# Side-chain swaps in a nanobody directed at a DUF736 domain-containing protein

A loop glutamate stands out in the site on the target, a DUF736 domain-containing protein: every CDR of the starting nanobody reaches it with a hydrogen bond. Around it, strands and loops offer nonpolar patches mixed with polar groups.

Target sequence: MATIGTFTQTDTGFSGDITTLTINAEKVSIVMVDDGTHENAPTHRVYLGKAEIGAGWAKVSTEKREYLSVKIDDPSLPAPLYARLFADEGGRTHSLIWSRTEDRSSNRSAGARPGRRRQG

Starting nanobody: QVQLVESGGGMVQPGGSLRLSCAASGFLFHLMSYSWVRRAPGKGPEWVSTISLVEGYINYADSVKGRFTISRDNAKNTLYLQMNSLKPEDTALYYCAASGLGGPLDHWGQGTQVTVSS

In silico complex, binder last:
Amino acid sequence: MATIGTFTQTDTGFSGDITTLTINAEKVSIVMVDDGTHENAPTHRVYLGKAEIGAGWAKVSTEKREYLSVKIDDPSLPAPLYARLFADEGGRTHSLIWSRTEDRSSNRSAGARPGRRRQG
Amino acid sequence: QVQLVESGGGMVQPGGSLRLSCAASGFLFHLMSYSWVRRAPGKGPEWVSTISLVEGYINYADSVKGRFTISRDNAKNTLYLQMNSLKPEDTALYYCAASGLGGPLDHWGQGTQVTVSS
């Protein structure tokens, strides 16, 4: 996994940069959505300047840490970029963490099969 | 600009109930996590309960489990603590506090006094 961005908390969400081998986006803002009324609606939207480039969903990890699940998807990208925003130690900054999934078996979703719900 | 204001404290006999409220202003209420922290006379702060911005994630200190219930009403920008079966040991100044996603408790109210005595 890799840190691809560092963000600081602002009154409206977060502000920071995203840097990879091919991405160098400065002054990226992650802005809290005032009214997310739909199921699975994002809690944040991601901007580069005025351009909306993605969204975020507040979640809790298996280690019981709050994080923002971030999707960056822009016409210039060949595929969406998925990452997680976690508070750094001390909570003053947040790191945007990308990881390559090495083994899909840990993500097997036994509860995602339709037949399981019929059994229970 | 960010403000948290507690209310609902008072005097109550052992076994009684109180409901504390915490009104929040100056930020988006539903996108914050909230905690209740209490300070008994002569003691340091004691964490009581936390309700996450992520639905379904609520935690309690062992000393209050089963007696206290934390809740939030996002439409009213208000955090609650329902305290049942109160004991003299629950006597304290109760603060509500808020944190951003995964962050520290950065915002605190002034506290509301709860006194449990016969």

All structures here are predicted, and every verdict on binding is computed from them rather than measured. Residues are numbered sequentially along each chain, not by an antibody scheme, and belong to the binder unless marked as the target's. Each variant is made from and compared with the parent, the best design so far.

At the start, S33 in CDR1, S52 in CDR2 and the backbone of G102 in CDR3 hydrogen-bond to target E66. Elsewhere, CDR1 lies against target M32, D34 and T43, CDR2 covers target A58 to V60, and CDR3 reaches target Y67, L68, G91 and H94.

(1) The Y57T variant's affinity for the target is estimated to be lower than that of the parent. Y57, in CDR2, rests against target V60, and with threonine there the binder cannot be placed reliably. A short, branched side chain may fail to span the distance that the ring covers. Tyrosine stays.

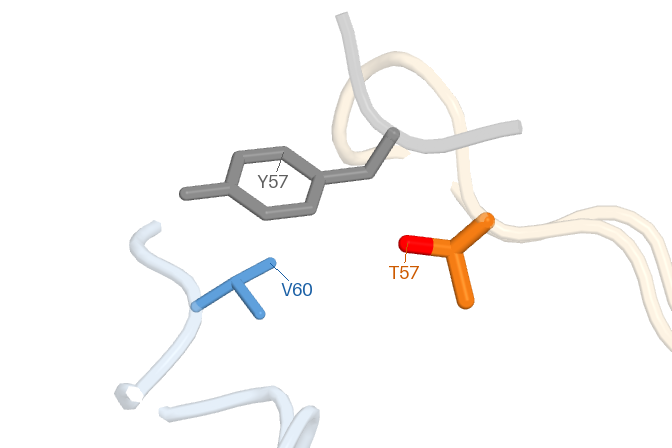
Y57T beside target V60, with the old side chain in gray, the new one in orange and the target in blue. Throughout, dashed lines are the polar contacts of just the one model drawn; the discussion ignores those that don't recur across predictions.

(2) Y57R likely disfavors complex formation strongly. Arginine has the reach that threonine lacks, yet no dependable model of the complex emerges. Length alone therefore seems insufficient, and a flat ring probably suits the nonpolar target V60 better than a flexible, charged chain does. The swap is dropped.

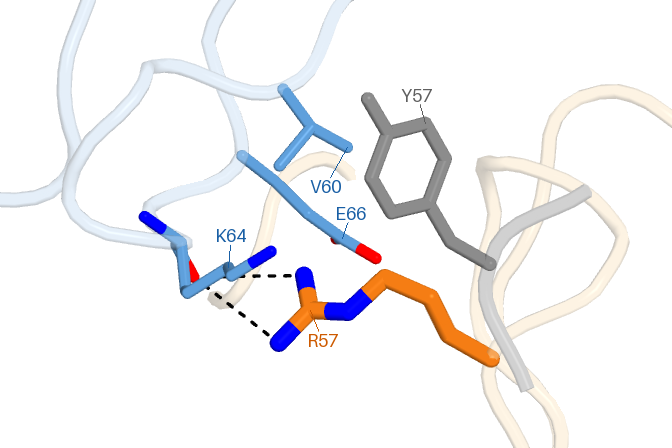
Y57R with target V60, K64 and E66.

(3) According to the prediction, G102T makes the binder much worse at holding the target. In the parent, this CDR3 glycine bonds to target E66 through its backbone, whereas the variant's placement is uncertain. Threonine may crowd the site or resist the loop shape that the bond requires. Glycine is retained.

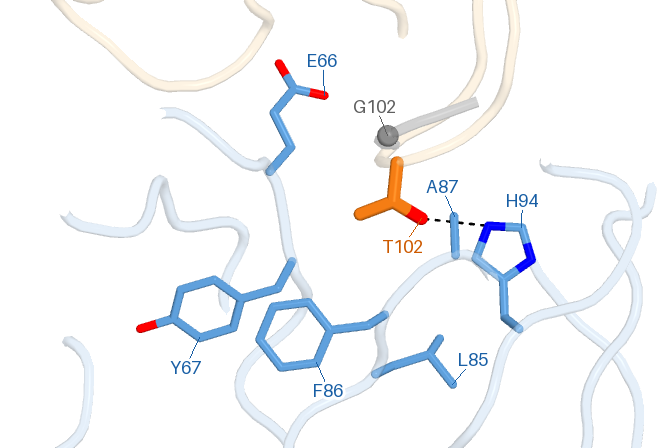
G102T among target E66, Y67, A87 and H94.

(4) The Y57D + G102H variant's affinity is estimated to be far below the parent's. It replaces both the ring against target V60 and the glycine at target E66, and yields no trustworthy binding geometry. The loss fits the earlier results at both positions but cannot be divided between the swaps. Neither is kept.

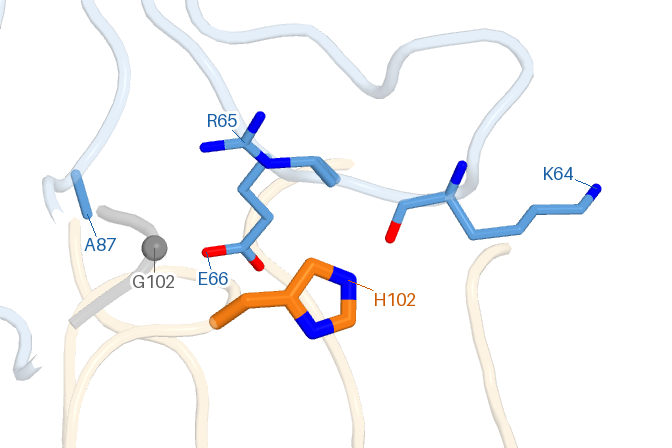
G102H, with the variant laid onto the parent's pose, near target K64, R65, E66 and A87.

(5) H30K + G103S likely favors complex formation. In CDR1, H30 lies against target D34, while K30 leans on target M32. In CDR3, G103 only grazes target A87, while S103 hydrogen-bonds to the backbone of target G91. L31 also picks up target T12 and P104 picks up target G90, although L53 leaves target A58. Either swap, or the accompanying adjustment of the loops, could account for the gain. This variant becomes the parent.

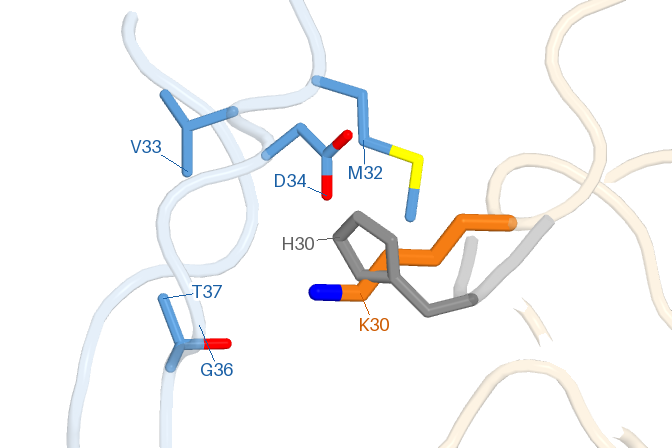
H30K near target M32, V33 and D34.

(6) According to the prediction, Y57T makes the new parent much worse at holding the target. Removing the ring from beside target V60 again leaves the complex without a reliable arrangement. The changes in CDR1 and CDR3 apparently do not relieve the need for this CDR2 tyrosine, which stays.

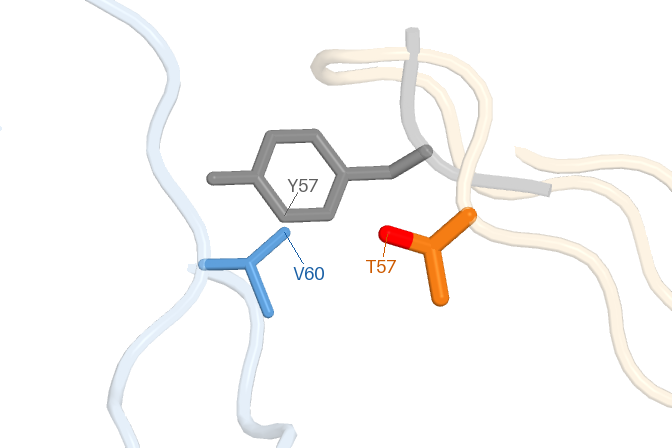
Y57T next to target V60.

(7) The S103A variant's affinity is estimated to be close to that of the parent. Alanine gives up the hydrogen bond to the backbone of target G91 and merely brushes target A87 and G91. That bond thus seems to contribute little, perhaps because water can satisfy the same groups, and it is unlikely to explain the gain in variant 5. The parent keeps S103.

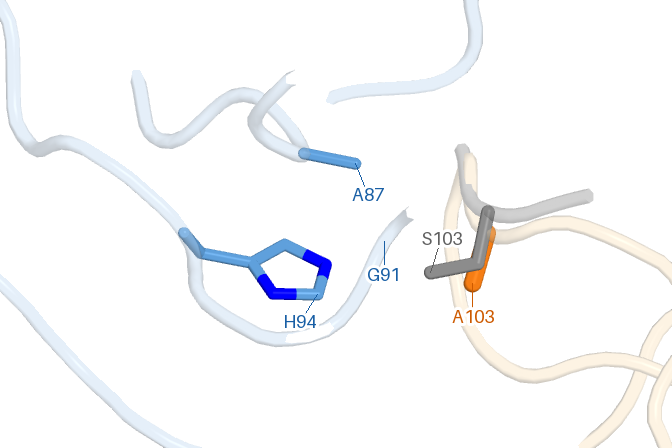
S103A with target A87, G91 and H94.

(8) S33V likely disfavors complex formation by a wide margin. The CDR1 serine offers its hydroxyl to target E66, and the valine variant has no well-defined bound position. Valine's side chain cannot hydrogen-bond and would presumably put methyl groups beside a carboxylate that prefers polar partners. Serine remains.

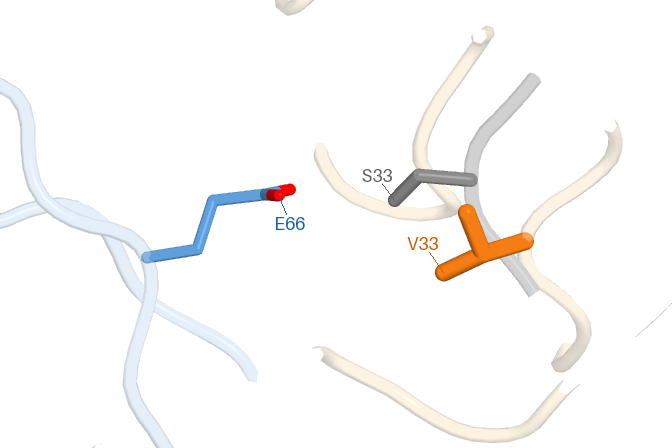
S33V beside target E66.

(9) According to the prediction, G100Q makes the binder better at holding the target. G100, in CDR3, makes only glancing contact with target Q9 and E66. Glutamine lies against target Q9 and M32 and hydrogen-bonds to the backbone of target T10, suggesting that it fills unused space with a suitably polar tip. Meanwhile S103 bonds to target Q9, L31 moves from target T12 to T43, and L53 regains target A58. K30 loses target M32, and L101 loses target E66. The swap is carried forward.

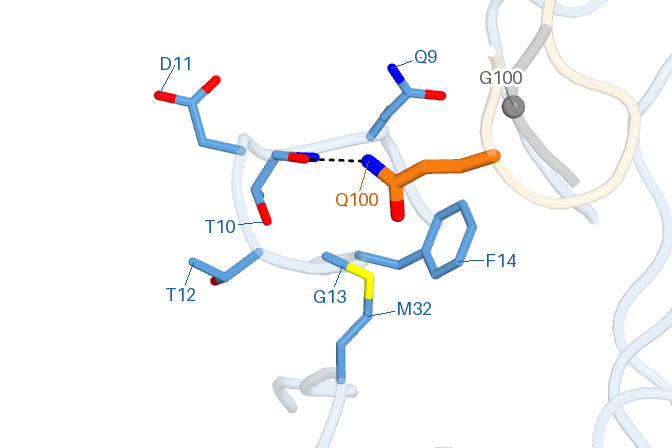
G100Q with target Q9 to F14 and target M32.

(10) The P104A variant's affinity is estimated to be higher than that of the parent. The CDR3 proline sits against target G91. Alanine keeps that contact, adds target R92 and forms a backbone-to-backbone hydrogen bond with target G91. Proline lacks an amide hydrogen and restricts the main chain, so replacing it plausibly permits this pairing. Q100 also gains bonds to target Q9 and the backbone of target G13, and binder M32 meets target M32, while D106 loses a bond to target Q9. This variant is the new parent.

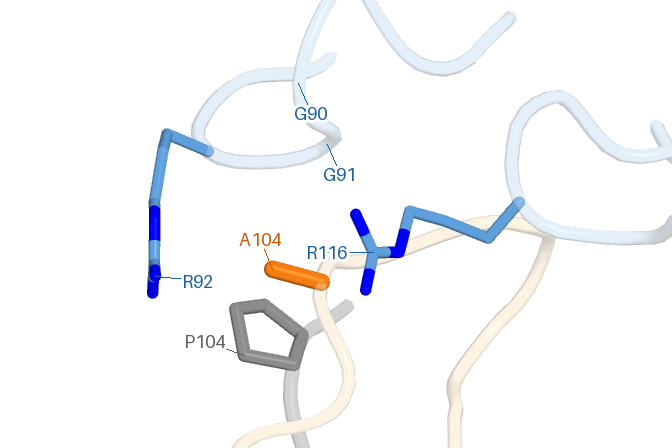
P104A near target G90, G91 and R92.

(11) S33D likely leaves complex formation unaffected. The hydrogen bond to target E66 gives way to a close approach of like charges, which would ordinarily be costly. L101 gains contact with target E66 and D106 bonds to target Q9, while L28 leaves target D34. These shifts do not clearly explain the tolerance. The parent is unchanged.

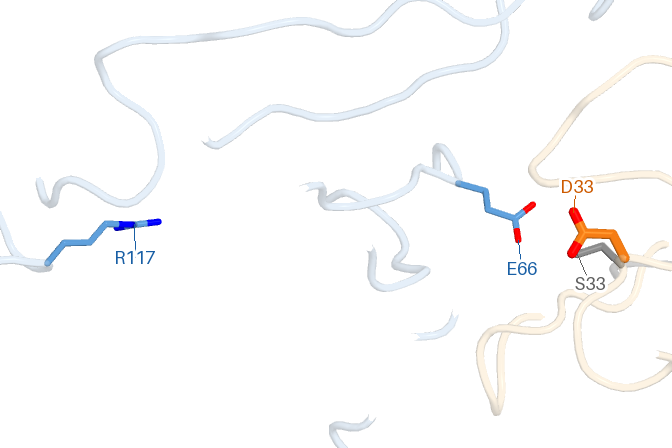
S33D with target E66 and R117.

(12) According to the prediction, L28P + D106L makes the binder worse at holding the target. In CDR1, proline keeps the leucine's contact with target M32 but not with target D34. In CDR3, the salt bridge from D106 to target R92 is exchanged for leucine resting on target Q9. The backbones of Q100 and A104 now bond to target Q9, but Q100 loses its bond to target H94 and A104 its packing against target G91. This variant alone cannot show which swap is responsible, and neither is adopted.

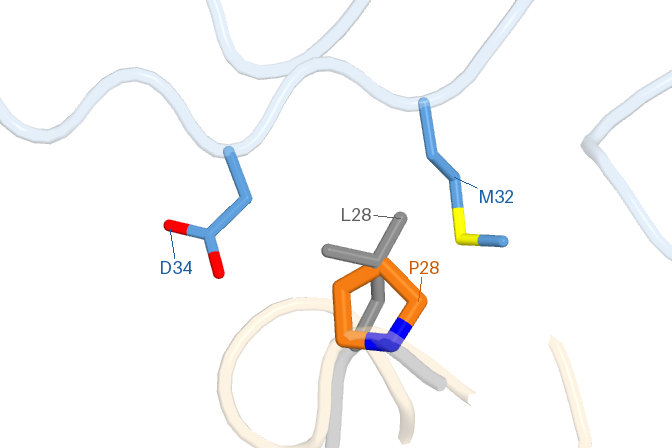
L28P beside target M32 and D34.

(13) The M32F variant's affinity is estimated to be about the same as the parent's. Methionine and phenylalanine at this CDR1 position both touch the target's own M32, and Q100 loses its bond to the backbone of target G13. Either nonpolar side chain appears adequate, with nothing gained from the ring. Methionine stays.

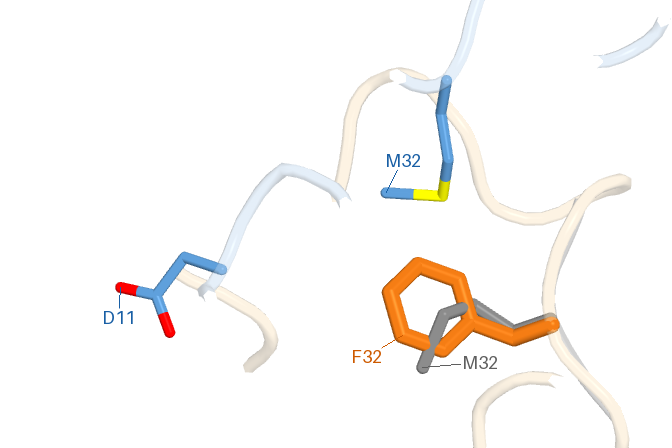
The binder's M32F swap with target D11 and M32.

(14) D106L likely disfavors complex formation. Leucine again lies on target Q9 in place of the salt bridge to target R92. The Q100 backbone bond to target H94 and the A104 packing against target G91 disappear as before, and L28 leaves target D34, though L101 gains target A58. The charge pair may help seat the neighboring stretch of CDR3. This swap could suffice to explain variant 12, and it is discarded.

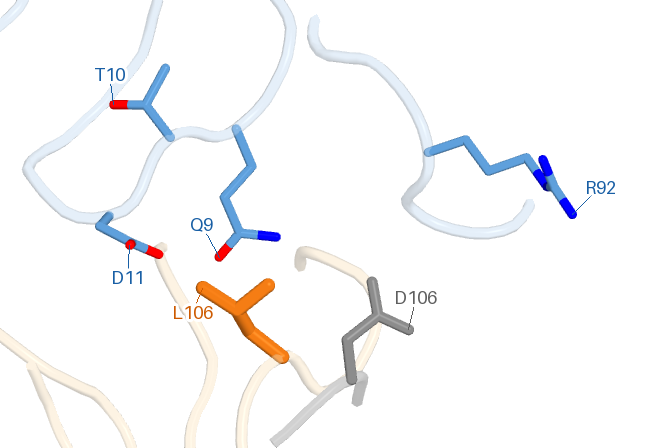
D106L with target Q9, T10, D11 and R92.

(15) According to the prediction, S33I makes the binder far worse at holding the target. Isoleucine presses against target E66 where serine forms a hydrogen bond. Q100 loses its bonds to target Q9 and H94, while L101 gains target Y67 and D106 bonds to target Q9. Since valine also fares badly and aspartate is tolerated, the likely problem is branched, nonpolar bulk beside the carboxylate, more than the missing hydroxyl. S33 is retained.

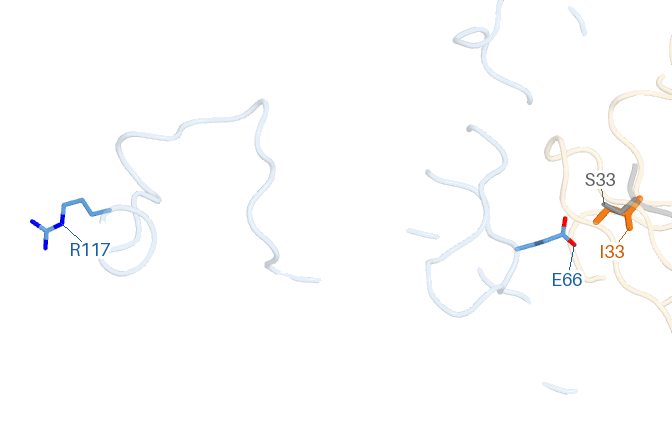
S33I near target E66 and R117.

(16) The S33D + D106L variant's affinity is estimated to be lower than that of the parent. D33 puts a like charge by target E66 in place of a hydrogen bond, and L106 trades the bridge to target R92 for contact with target Q9. S52 lets go of target E66. In CDR3, S103 switches from target Q9 to H94, the Q100 backbone does the reverse, and the A104 backbone bonds to target Q9. The outcome resembles that of D106L alone, which points to that swap as the cause. The parent stands.

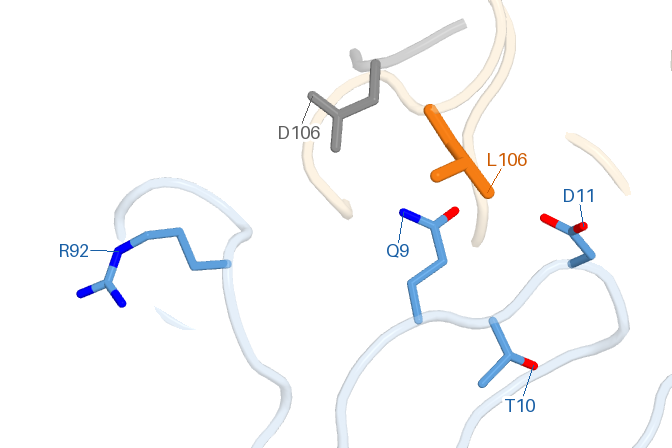
D106L, in the double variant, among target Q9, T10, D11 and R92.

(17) Q100D likely disfavors complex formation severely. In the parent, glutamine nestles against target Q9, G13 and F14 and bonds to target Q9 and the backbones of target T10 and G13. Aspartate keeps only the contact with target F14 and the main-chain bond to target H94, and binder M32 parts from target M32. Being shorter, charged and without a side-chain donor, it probably cannot engage this turn of the target as the amide does. Glutamine stays.

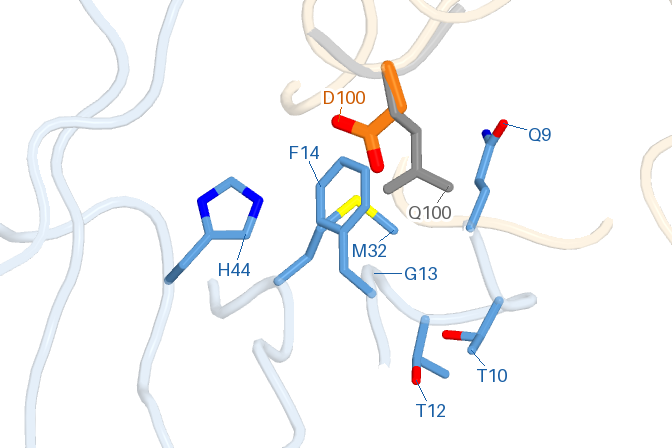
Q100D with target Q9, T10, G13, F14 and M32.

(18) According to the prediction, L28P + M32F makes the binder no better or worse at holding the target. P28 touches target M32 and D34 just as leucine does, and F32 takes over the methionine's contact with target M32. Q100 loses its packing against target Q9 and its bond to target G13 without evident cost. Proline thus seems acceptable here, which supports D106L as the liability in variant 12. Neither swap is carried forward.

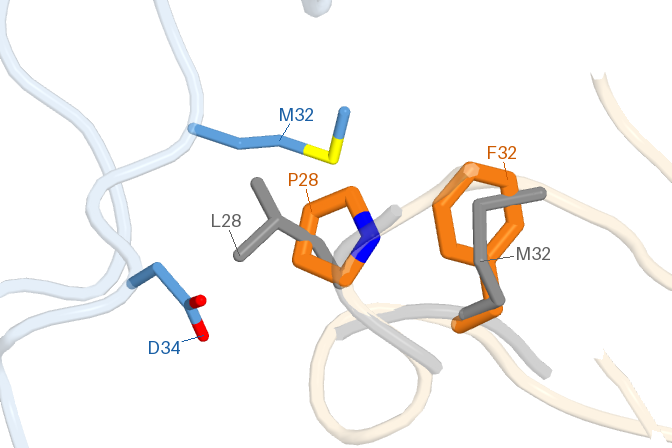
L28P + M32F beside target M32 and D34.

The best design overall is variant 10, which carries H30K + G100Q + G103S + P104A. It is predicted to bind far better than the starting nanobody, and its interface is modelled with confidence.

Final nanobody: QVQLVESGGGMVQPGGSLRLSCAASGFLFKLMSYSWVRRAPGKGPEWVSTISLVEGYINYADSVKGRFTISRDNAKNTLYLQMNSLKPEDTALYYCAASQLGSALDHWGQGTQVTVSS

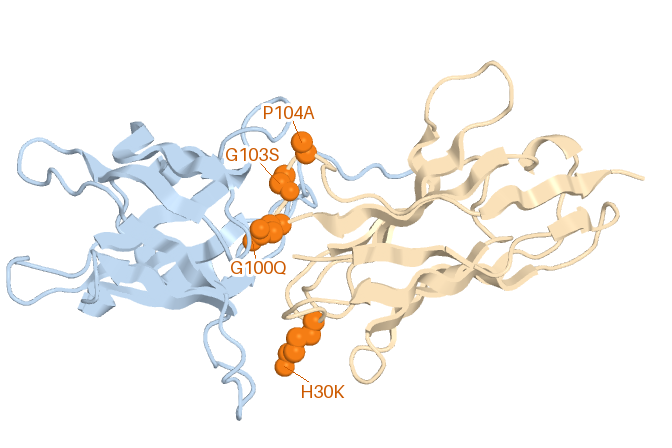
The whole final complex, with the target in pale blue, the binder in pale orange and the side chains that differ from the start as orange spheres.

Against this target, the predictions favor a CDR3 that engages the target's backbone. Position 100 is best served by glutamine, whose long, neutral side chain reaches target Q9, T10 and G13, and position 104 by alanine, whose main chain pairs with target G91. Between them, L101 lies on target F14 and L68, glycine is preferred at 102 beside target E66, and serine or alanine serves at 103. Aspartate at 106 supplies a counter-charge for target R92.

In the other loops, the predictions favor tyrosine at 57 against target V60 and a small polar residue at 33, where serine joins S52 in bonding to target E66. The patch around target M32 is more permissive, accepting leucine or proline at binder position 28 and methionine or phenylalanine at 32. K30 forms a salt bridge with target D34 in the final model, though its separate contribution is untested. The changes expected to weaken binding are branched nonpolar residues at 33, loss of the ring at 57, added bulk at 102, a short acid at 100 and leucine in place of the acid at 106.